User: The target is a thioesterase domain-containing protein.

Target sequence: MTAVGDPGPFSAHLGFRVVRADGDGAVVEADPGPEHLNGGGILHGGYLSALLDSATGWAVHAAGPEGMIAPHVQLNAQFLKAGVAGQPLVCTATCTSVGGRICTTQGEVTQAGRVIARATGTHAVISRG

Starting binder: QYYEYTPASAEVLNLWNEALMKAKEIDPEGYELFRVLGVQFVDGEISNVELGTAVLEFFEANGFDDEAEAVREFLASQ

Predicted complex (target, then binder):
């Protein structure tokens, strides 16, 4: 938190920790538990989507000018493999372009050396700082 | 191979999730070995019966009789 800022109440509630956020991208970590499961006993797609949203948001924040505000207008997620409780998640994200009006991102969630989800993000610049 | 979502696979995975929570509380050393089973299962490396058997052994060894009975009923249906 202190090195990279406040994740906000939703991400804090879900236990997401920002490990790095700089011009080369962002890394957000999580420790999934039983509260993050769907009815089939694997990690909920919404939980993984929230993690991808967090990491891509940090990637835009870190890549743009100081004070830039560019919220998501799209997050397109693919769920590639089942995730489980009890194994840590690492979400890495990069800002793939910083435009005057639009930024784009991509993100990837790994668990136990396996890519379990990916996303692309589109962000609308509403303030440059 | 990928995780095949069926009622049976969901049932045994949920039994494993319950066992995982208990293992973390009562056997931290065993927890590390036990939690690998979830990944192996969703990667298709072990079967419903193999996961269920490991879960049953954990519940029996630690005196979780009601939970063990649920796993026995599952295994009998396989």

Reply: All structures and binding effects discussed here are computed predictions, with no experimental measurements behind them.

User: In the first round, is binding diminished in the binder's Y31K/V39L/V42G variant?

Reply: Yes, predicted binding is greatly diminished, and no reliable pose emerges. In the starting binder's second helix, Y31 only grazes target G86, while V39 rests against target Q87, A112 and R114, and V42 against target A82 and V84. Glycine removes a packing side chain and may loosen the helix, but the three effects cannot be separated.

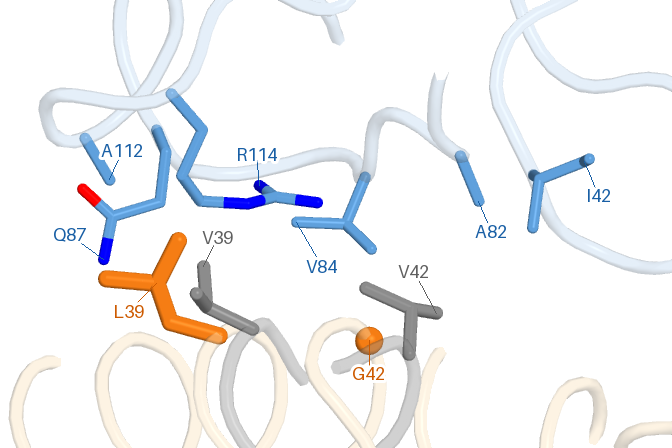
V39L and V42G overlaid on the earlier pose near target A82, V84, Q87 and R114, with old side chains gray, new ones orange and target residues blue. These views use one predicted model apiece and draw its polar contacts as dashes; a bond that most other predictions lack is treated as absent in the text.

User: How does L13Q/V39W/D43Q change binding?

Reply: It severely erodes predicted binding, leaving the binder's placement uncertain. L13, in the first helix, lies against target G41, and D43, in the second, forms a salt bridge with target R114. Added polarity at 13, bulk at 39 or lost charge at 43 could each contribute.

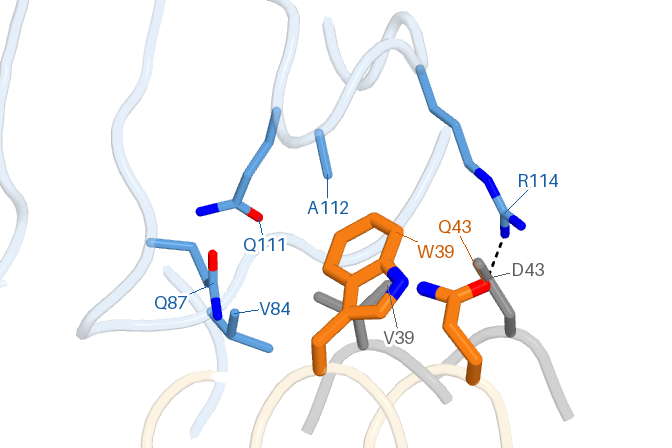
V39W and D43Q near target Q87, A112 and R114.

User: After N17L, does the binder attach better?

Reply: No, it is predicted to attach far less well, with no dependable pose. N17, in the first helix, touches target L37 and hydrogen-bonds to the backbone of target G41. Leucine is similar in size but has no polar group, so that bond probably matters.

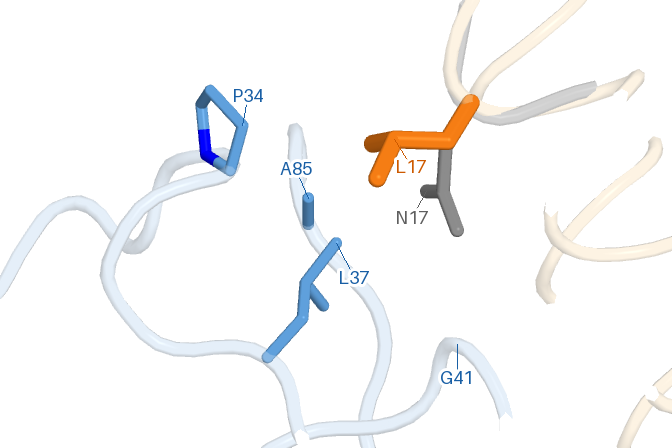
N17L overlaid on the earlier pose near target L37 and G41.

User: If Y3F were made, would binding suffer?

Reply: No, predicted binding actually improves, making this the best design so far. Y3, in the binder's N-terminal loop, hydrogen-bonds to the target's G40 backbone and contacts its I42 and A82. Phenylalanine lacks the hydroxyl and keeps only the A82 contact.

Elsewhere, binder Y5 gains contact with target I42, binder W16 with target V84, and binder R35 adds a backbone hydrogen bond to target Q87, while binder N14 loses its bond to target G39. This resettling may explain the gain.

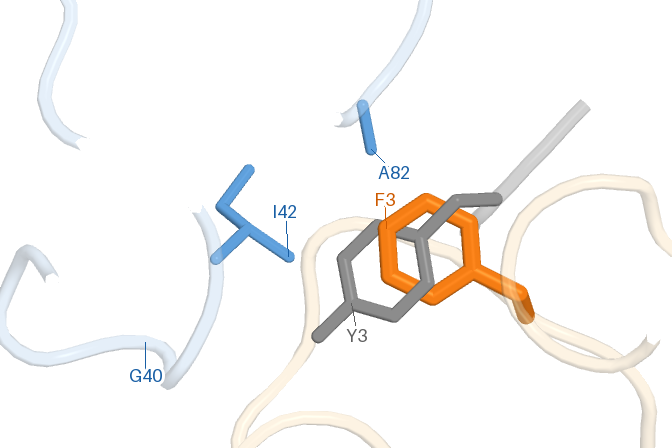
Y3F beside target G40, I42 and A82.

User: With F3 carried forward, is binding diminished by N14G/R35Q/D43T?

Reply: Yes, drastically in the prediction, which finds no convincing pose. N14 now only brushes the target, but R35, in the second helix, hydrogen-bonds to target G86 and Q87. Shortening it, removing the D43 salt bridge and putting glycine in a helix are all plausible costs.

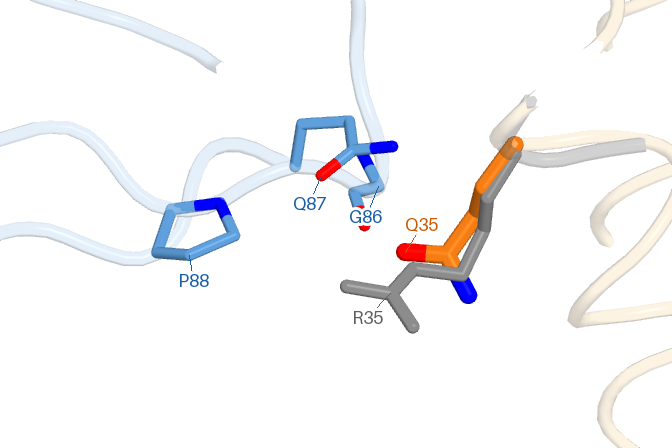
R35Q overlaid on the earlier pose near target G86, Q87 and P88.

User: What does L20K do to binding?

Reply: It sharply weakens modelled binding, and no clear pose remains. L20, in the first helix, sits against target A85. That small nonpolar side chain offers nothing to offset a lysine's charge, a likely reason for the loss.

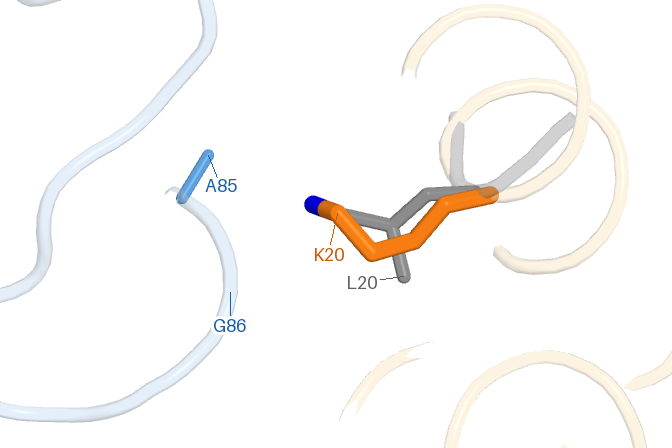
L20K overlaid on the earlier pose near target A85 and G86.

User: Does the binder attach better after R35P?

Reply: No, predicted attachment is much poorer. Proline still touches target G86 and Q87 but makes none of arginine's hydrogen bonds, and binder Y5 leaves target I42. The lost bonds probably matter, and proline may also distort the helix.

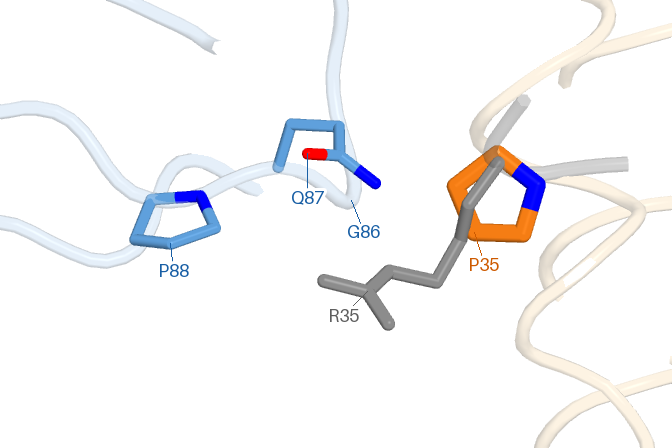
R35P beside target G86, Q87 and P88.

User: Would binding suffer with L13R/Y31F/G38E?

Reply: Yes, predicted binding suffers heavily, without a trustworthy pose. Binder Y31 and G38 only skim target G86 and V84, respectively, while L13 rests on target G41. Long, charged side chains may fit poorly at 13 or 38, though neither is tested alone.

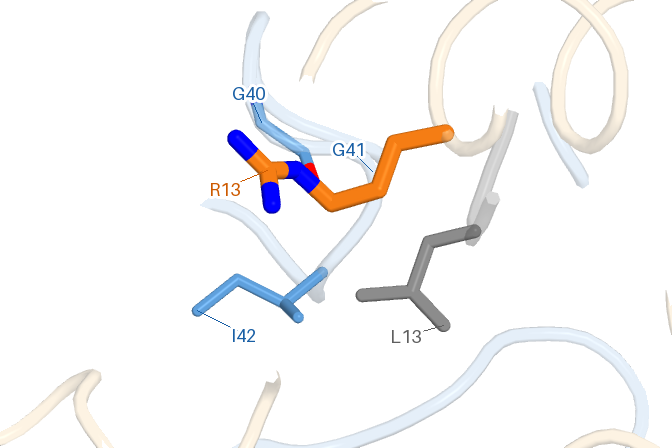
L13R near target G40, G41 and I42.

User: Is binding diminished in the Y2N/E4H/W16R variant?

Reply: No, it is predicted to be enhanced, and this becomes the best design so far. Binder loop positions 2 and 4 make no lasting target contact before or after. In the first helix, W16 lies against target V84, whereas R16 hydrogen-bonds to the target's A85 backbone.

Binder F3 also picks up target I42 as Y5 lets go of it, and binder N14 regains its bond to target G39. Arginine suits an exposed loop backbone, but this round cannot credit any one substitution.

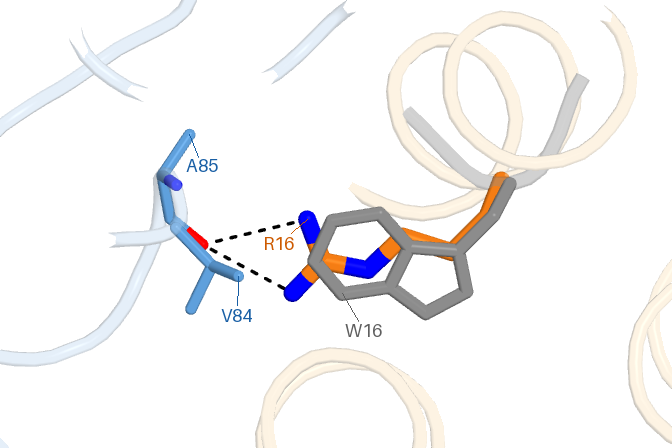
W16R beside target V84 and A85.

User: With those three kept as well, how does Q1T/L13T/L20I change binding?

Reply: It greatly erodes computed binding. Binder Q1 rests against target K81, whereas threonine only skims target F79 through A82. T13 keeps the contact with target G41, but I20 merely grazes target A85 and G86. Looser packing at 1 and 20 may contribute.

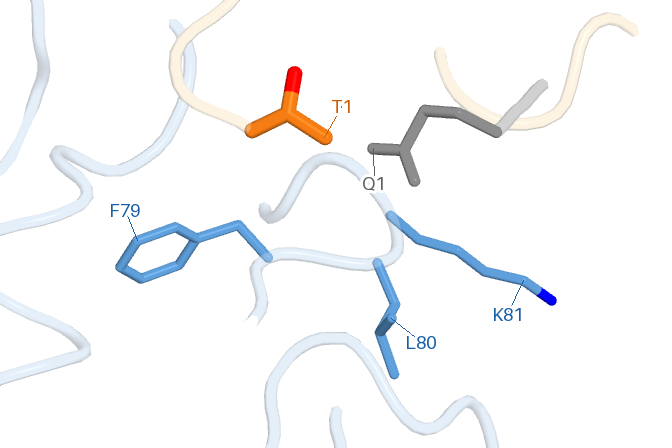
Q1T near target F79, L80 and K81, with the old binder overlaid on the new pose.

User: After Q1A/N17I/D43E, is attachment better?

Reply: No, it is predicted to be far weaker. Binder A1 loses target K81, while E43 preserves the salt bridge to target R114. I17 trades target L37 and the G41 hydrogen bond for packing against target P34 and A85. Binder N14 and R35 each lose a hydrogen bond, and L20 loses its packing. This echoes N17L, although the other substitutions may share the blame.

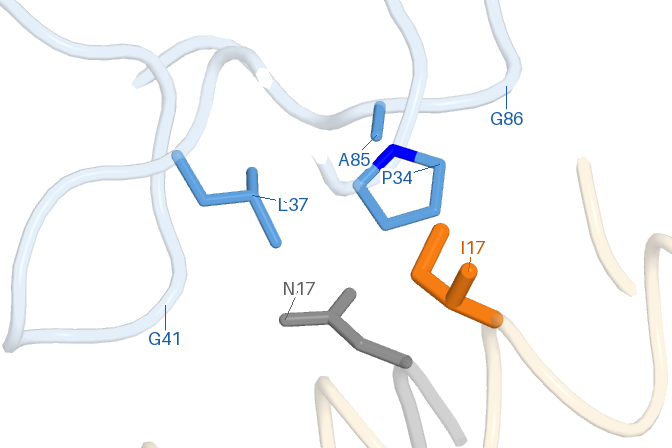
N17I among target P34, L37, G41 and A85.

User: If R16L were made, would binding suffer?

Reply: Yes, considerably, according to the prediction. Leucine cannot replace arginine's hydrogen bond to the target's A85 backbone and finds no stable contact of its own. Binder Y5 gains contact with target G40, apparently too little to compensate. This single substitution supports a real contribution from R16.

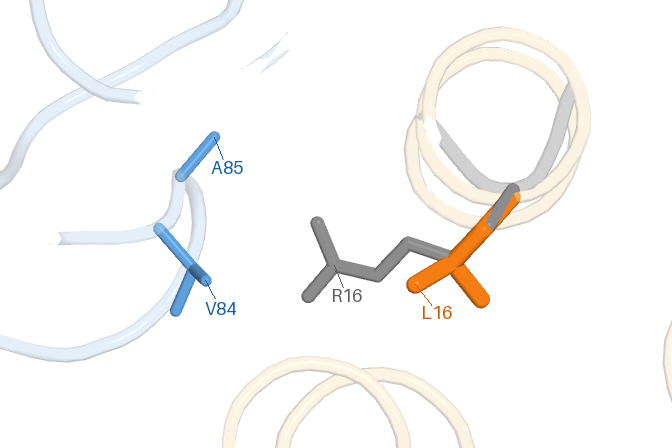
R16L near target V84 and A85.

User: Is binding diminished by Q1L/L20V/D43E?

Reply: Yes, predicted binding falls steeply. Binder L1 loses target K81, and the shorter V20 loses target A85, only brushing G86. E43 keeps the salt bridge to target R114 but no longer packs against it, and binder R35 loses a hydrogen bond to target Q87. These small losses may add up.

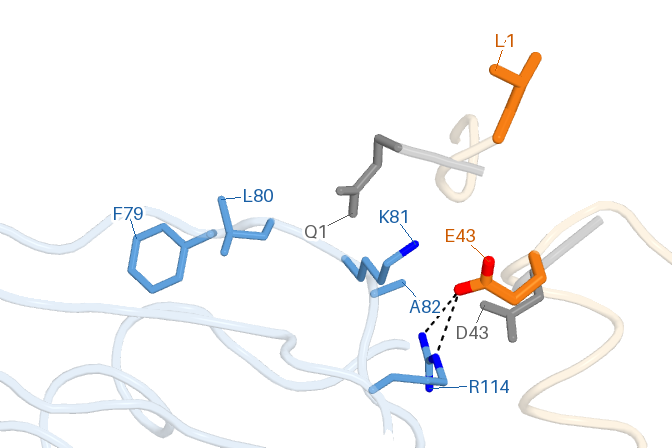
D43E and Q1L with target K81, A82 and R114.

User: How does F3V affect binding?

Reply: It leaves predicted binding about as is, and F3 stays in the best design so far. Valine gives up the ring's contacts with target I42 and A82, while binder Y5 settles against target G40. The ring therefore seems dispensable, perhaps because the loop can rearrange.

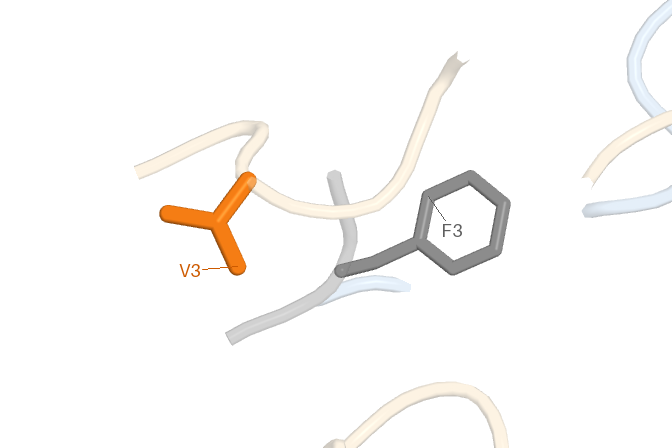
F3V with the old binder overlaid on the new pose and no target residue close enough to draw.

User: Does L20V/V36S/G38M make the binder attach better?

Reply: No, modelled attachment is far worse, and the pose is unresolved. Binder V36 and G38 have only glancing contacts with target Q87 and V84, respectively. Shortening L20 may again cost its contact with target A85, and methionine could crowd the interface, but neither effect is isolated.

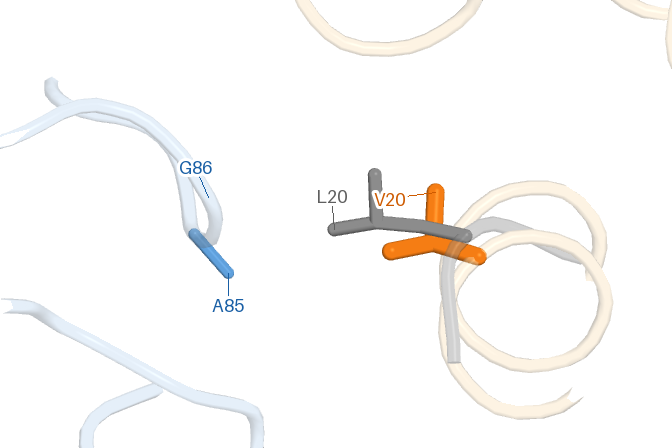
L20V overlaid on the earlier pose near target A85 and G86.

User: Would binding suffer with V39A?

Reply: Yes, a large loss is predicted. Valine fits against target Q87, A112 and R114, whereas alanine only grazes target V84, Q87 and R114. Binder R35 also loses a hydrogen bond to target Q87. Alanine is probably too small to fill this spot.

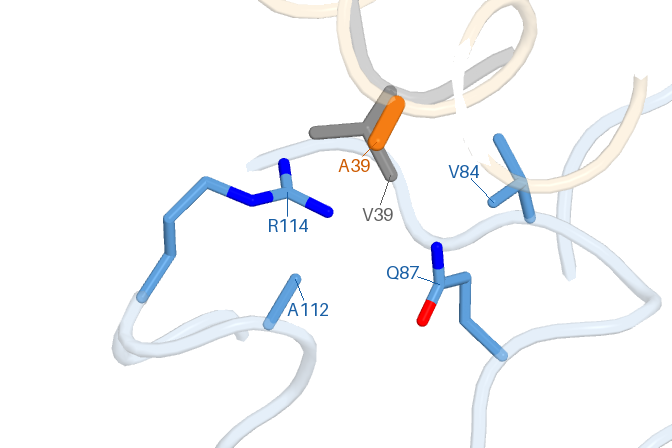
V39A among target V84, Q87, A112 and R114.

User: Is binding diminished in the A10T/R35Q/D43H variant?

Reply: Yes, greatly in the prediction. T10, in the first helix, touches target G40 as alanine does. Q35 retains the backbone-mediated bonds with target G86 and Q87 but loses the other bond and the packing with Q87. H43 hydrogen-bonds to target R114 in place of the salt bridge, and binder V39 loses contact with R114. A weaker hold by the second helix is a plausible cause.

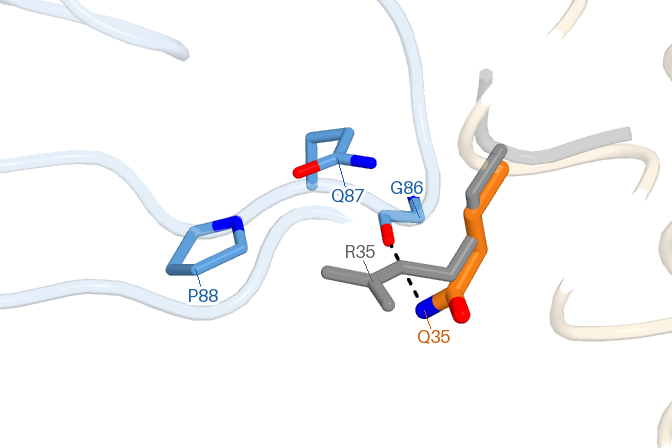
R35Q beside target G86, Q87 and P88.

User: How does V42W change binding?

Reply: It badly erodes predicted binding, and no credible pose is found. Valine nestles against target A82 and V84, where tryptophan's double ring is probably too large to fit.

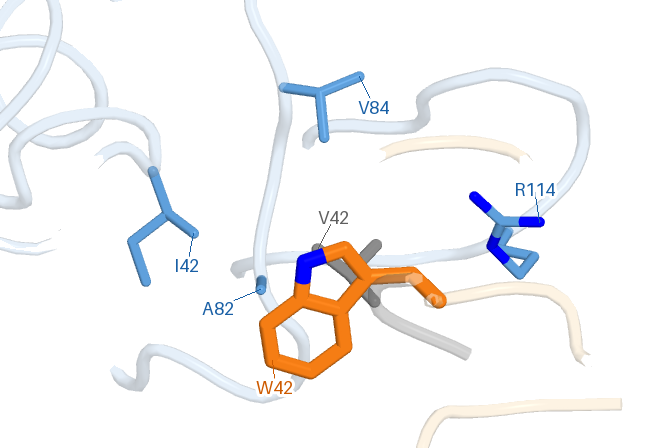
V42W near target I42, A82, V84 and R114.

User: After Q1L/L13I/V42G, does the binder attach better?

Reply: No, it is expected to attach far less well, and its position is uncertain. The substitutions alter the binder residues that touch target K81, G41, and A82 with V84, respectively. Glycine at 42 again accompanies a large loss, possibly by leaving a gap, but never appears alone.

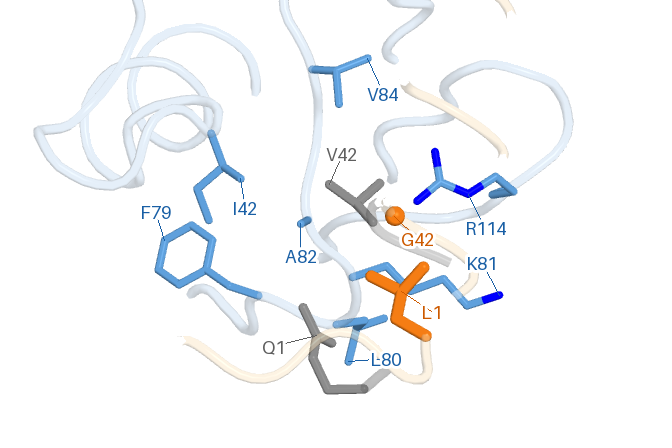
V42G and Q1L overlaid on the earlier pose near target K81, A82 and V84.

User: Which design is best overall, and what does this target want from a binder?

Reply: The best carries Y2N/Y3F/E4H/W16R. Its predicted binding is far better than the starting binder's, and its interface is modelled with confidence.

Final sequence: QNFHYTPASAEVLNLRNEALMKAKEIDPEGYELFRVLGVQFVDGEISNVELGTAVLEFFEANGFDDEAEAVREFLASQ

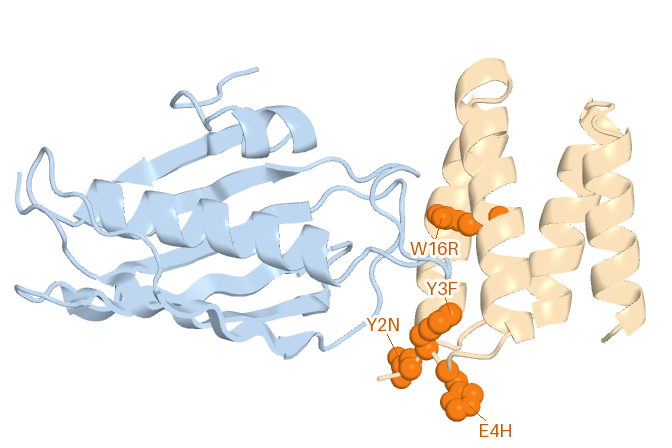
The final complex, with the target pale blue, the binder pale orange and side chains that differ from the start as orange spheres.

The predictions favor a binder that hydrogen-bonds to the target's loops: binder N17 to target G41, R16 to target A85, and R35 to target G86 and Q87. Around these bonds they favor closely fitting nonpolar side chains: binder L20 on target A85, V39 against target Q87, A112 and R114, and V42 on target A82 and V84.

Binder D43 facing target R114, L13 on target G41 and Q1 on target K81 also look worth keeping, though they change only alongside other substitutions. Binder position 3 is more forgiving, accepting phenylalanine or valine.

The predictions argue against leucine at binder positions 16 or 17, lysine at 20, proline at 35, shrinking 39 to alanine and enlarging 42 to tryptophan.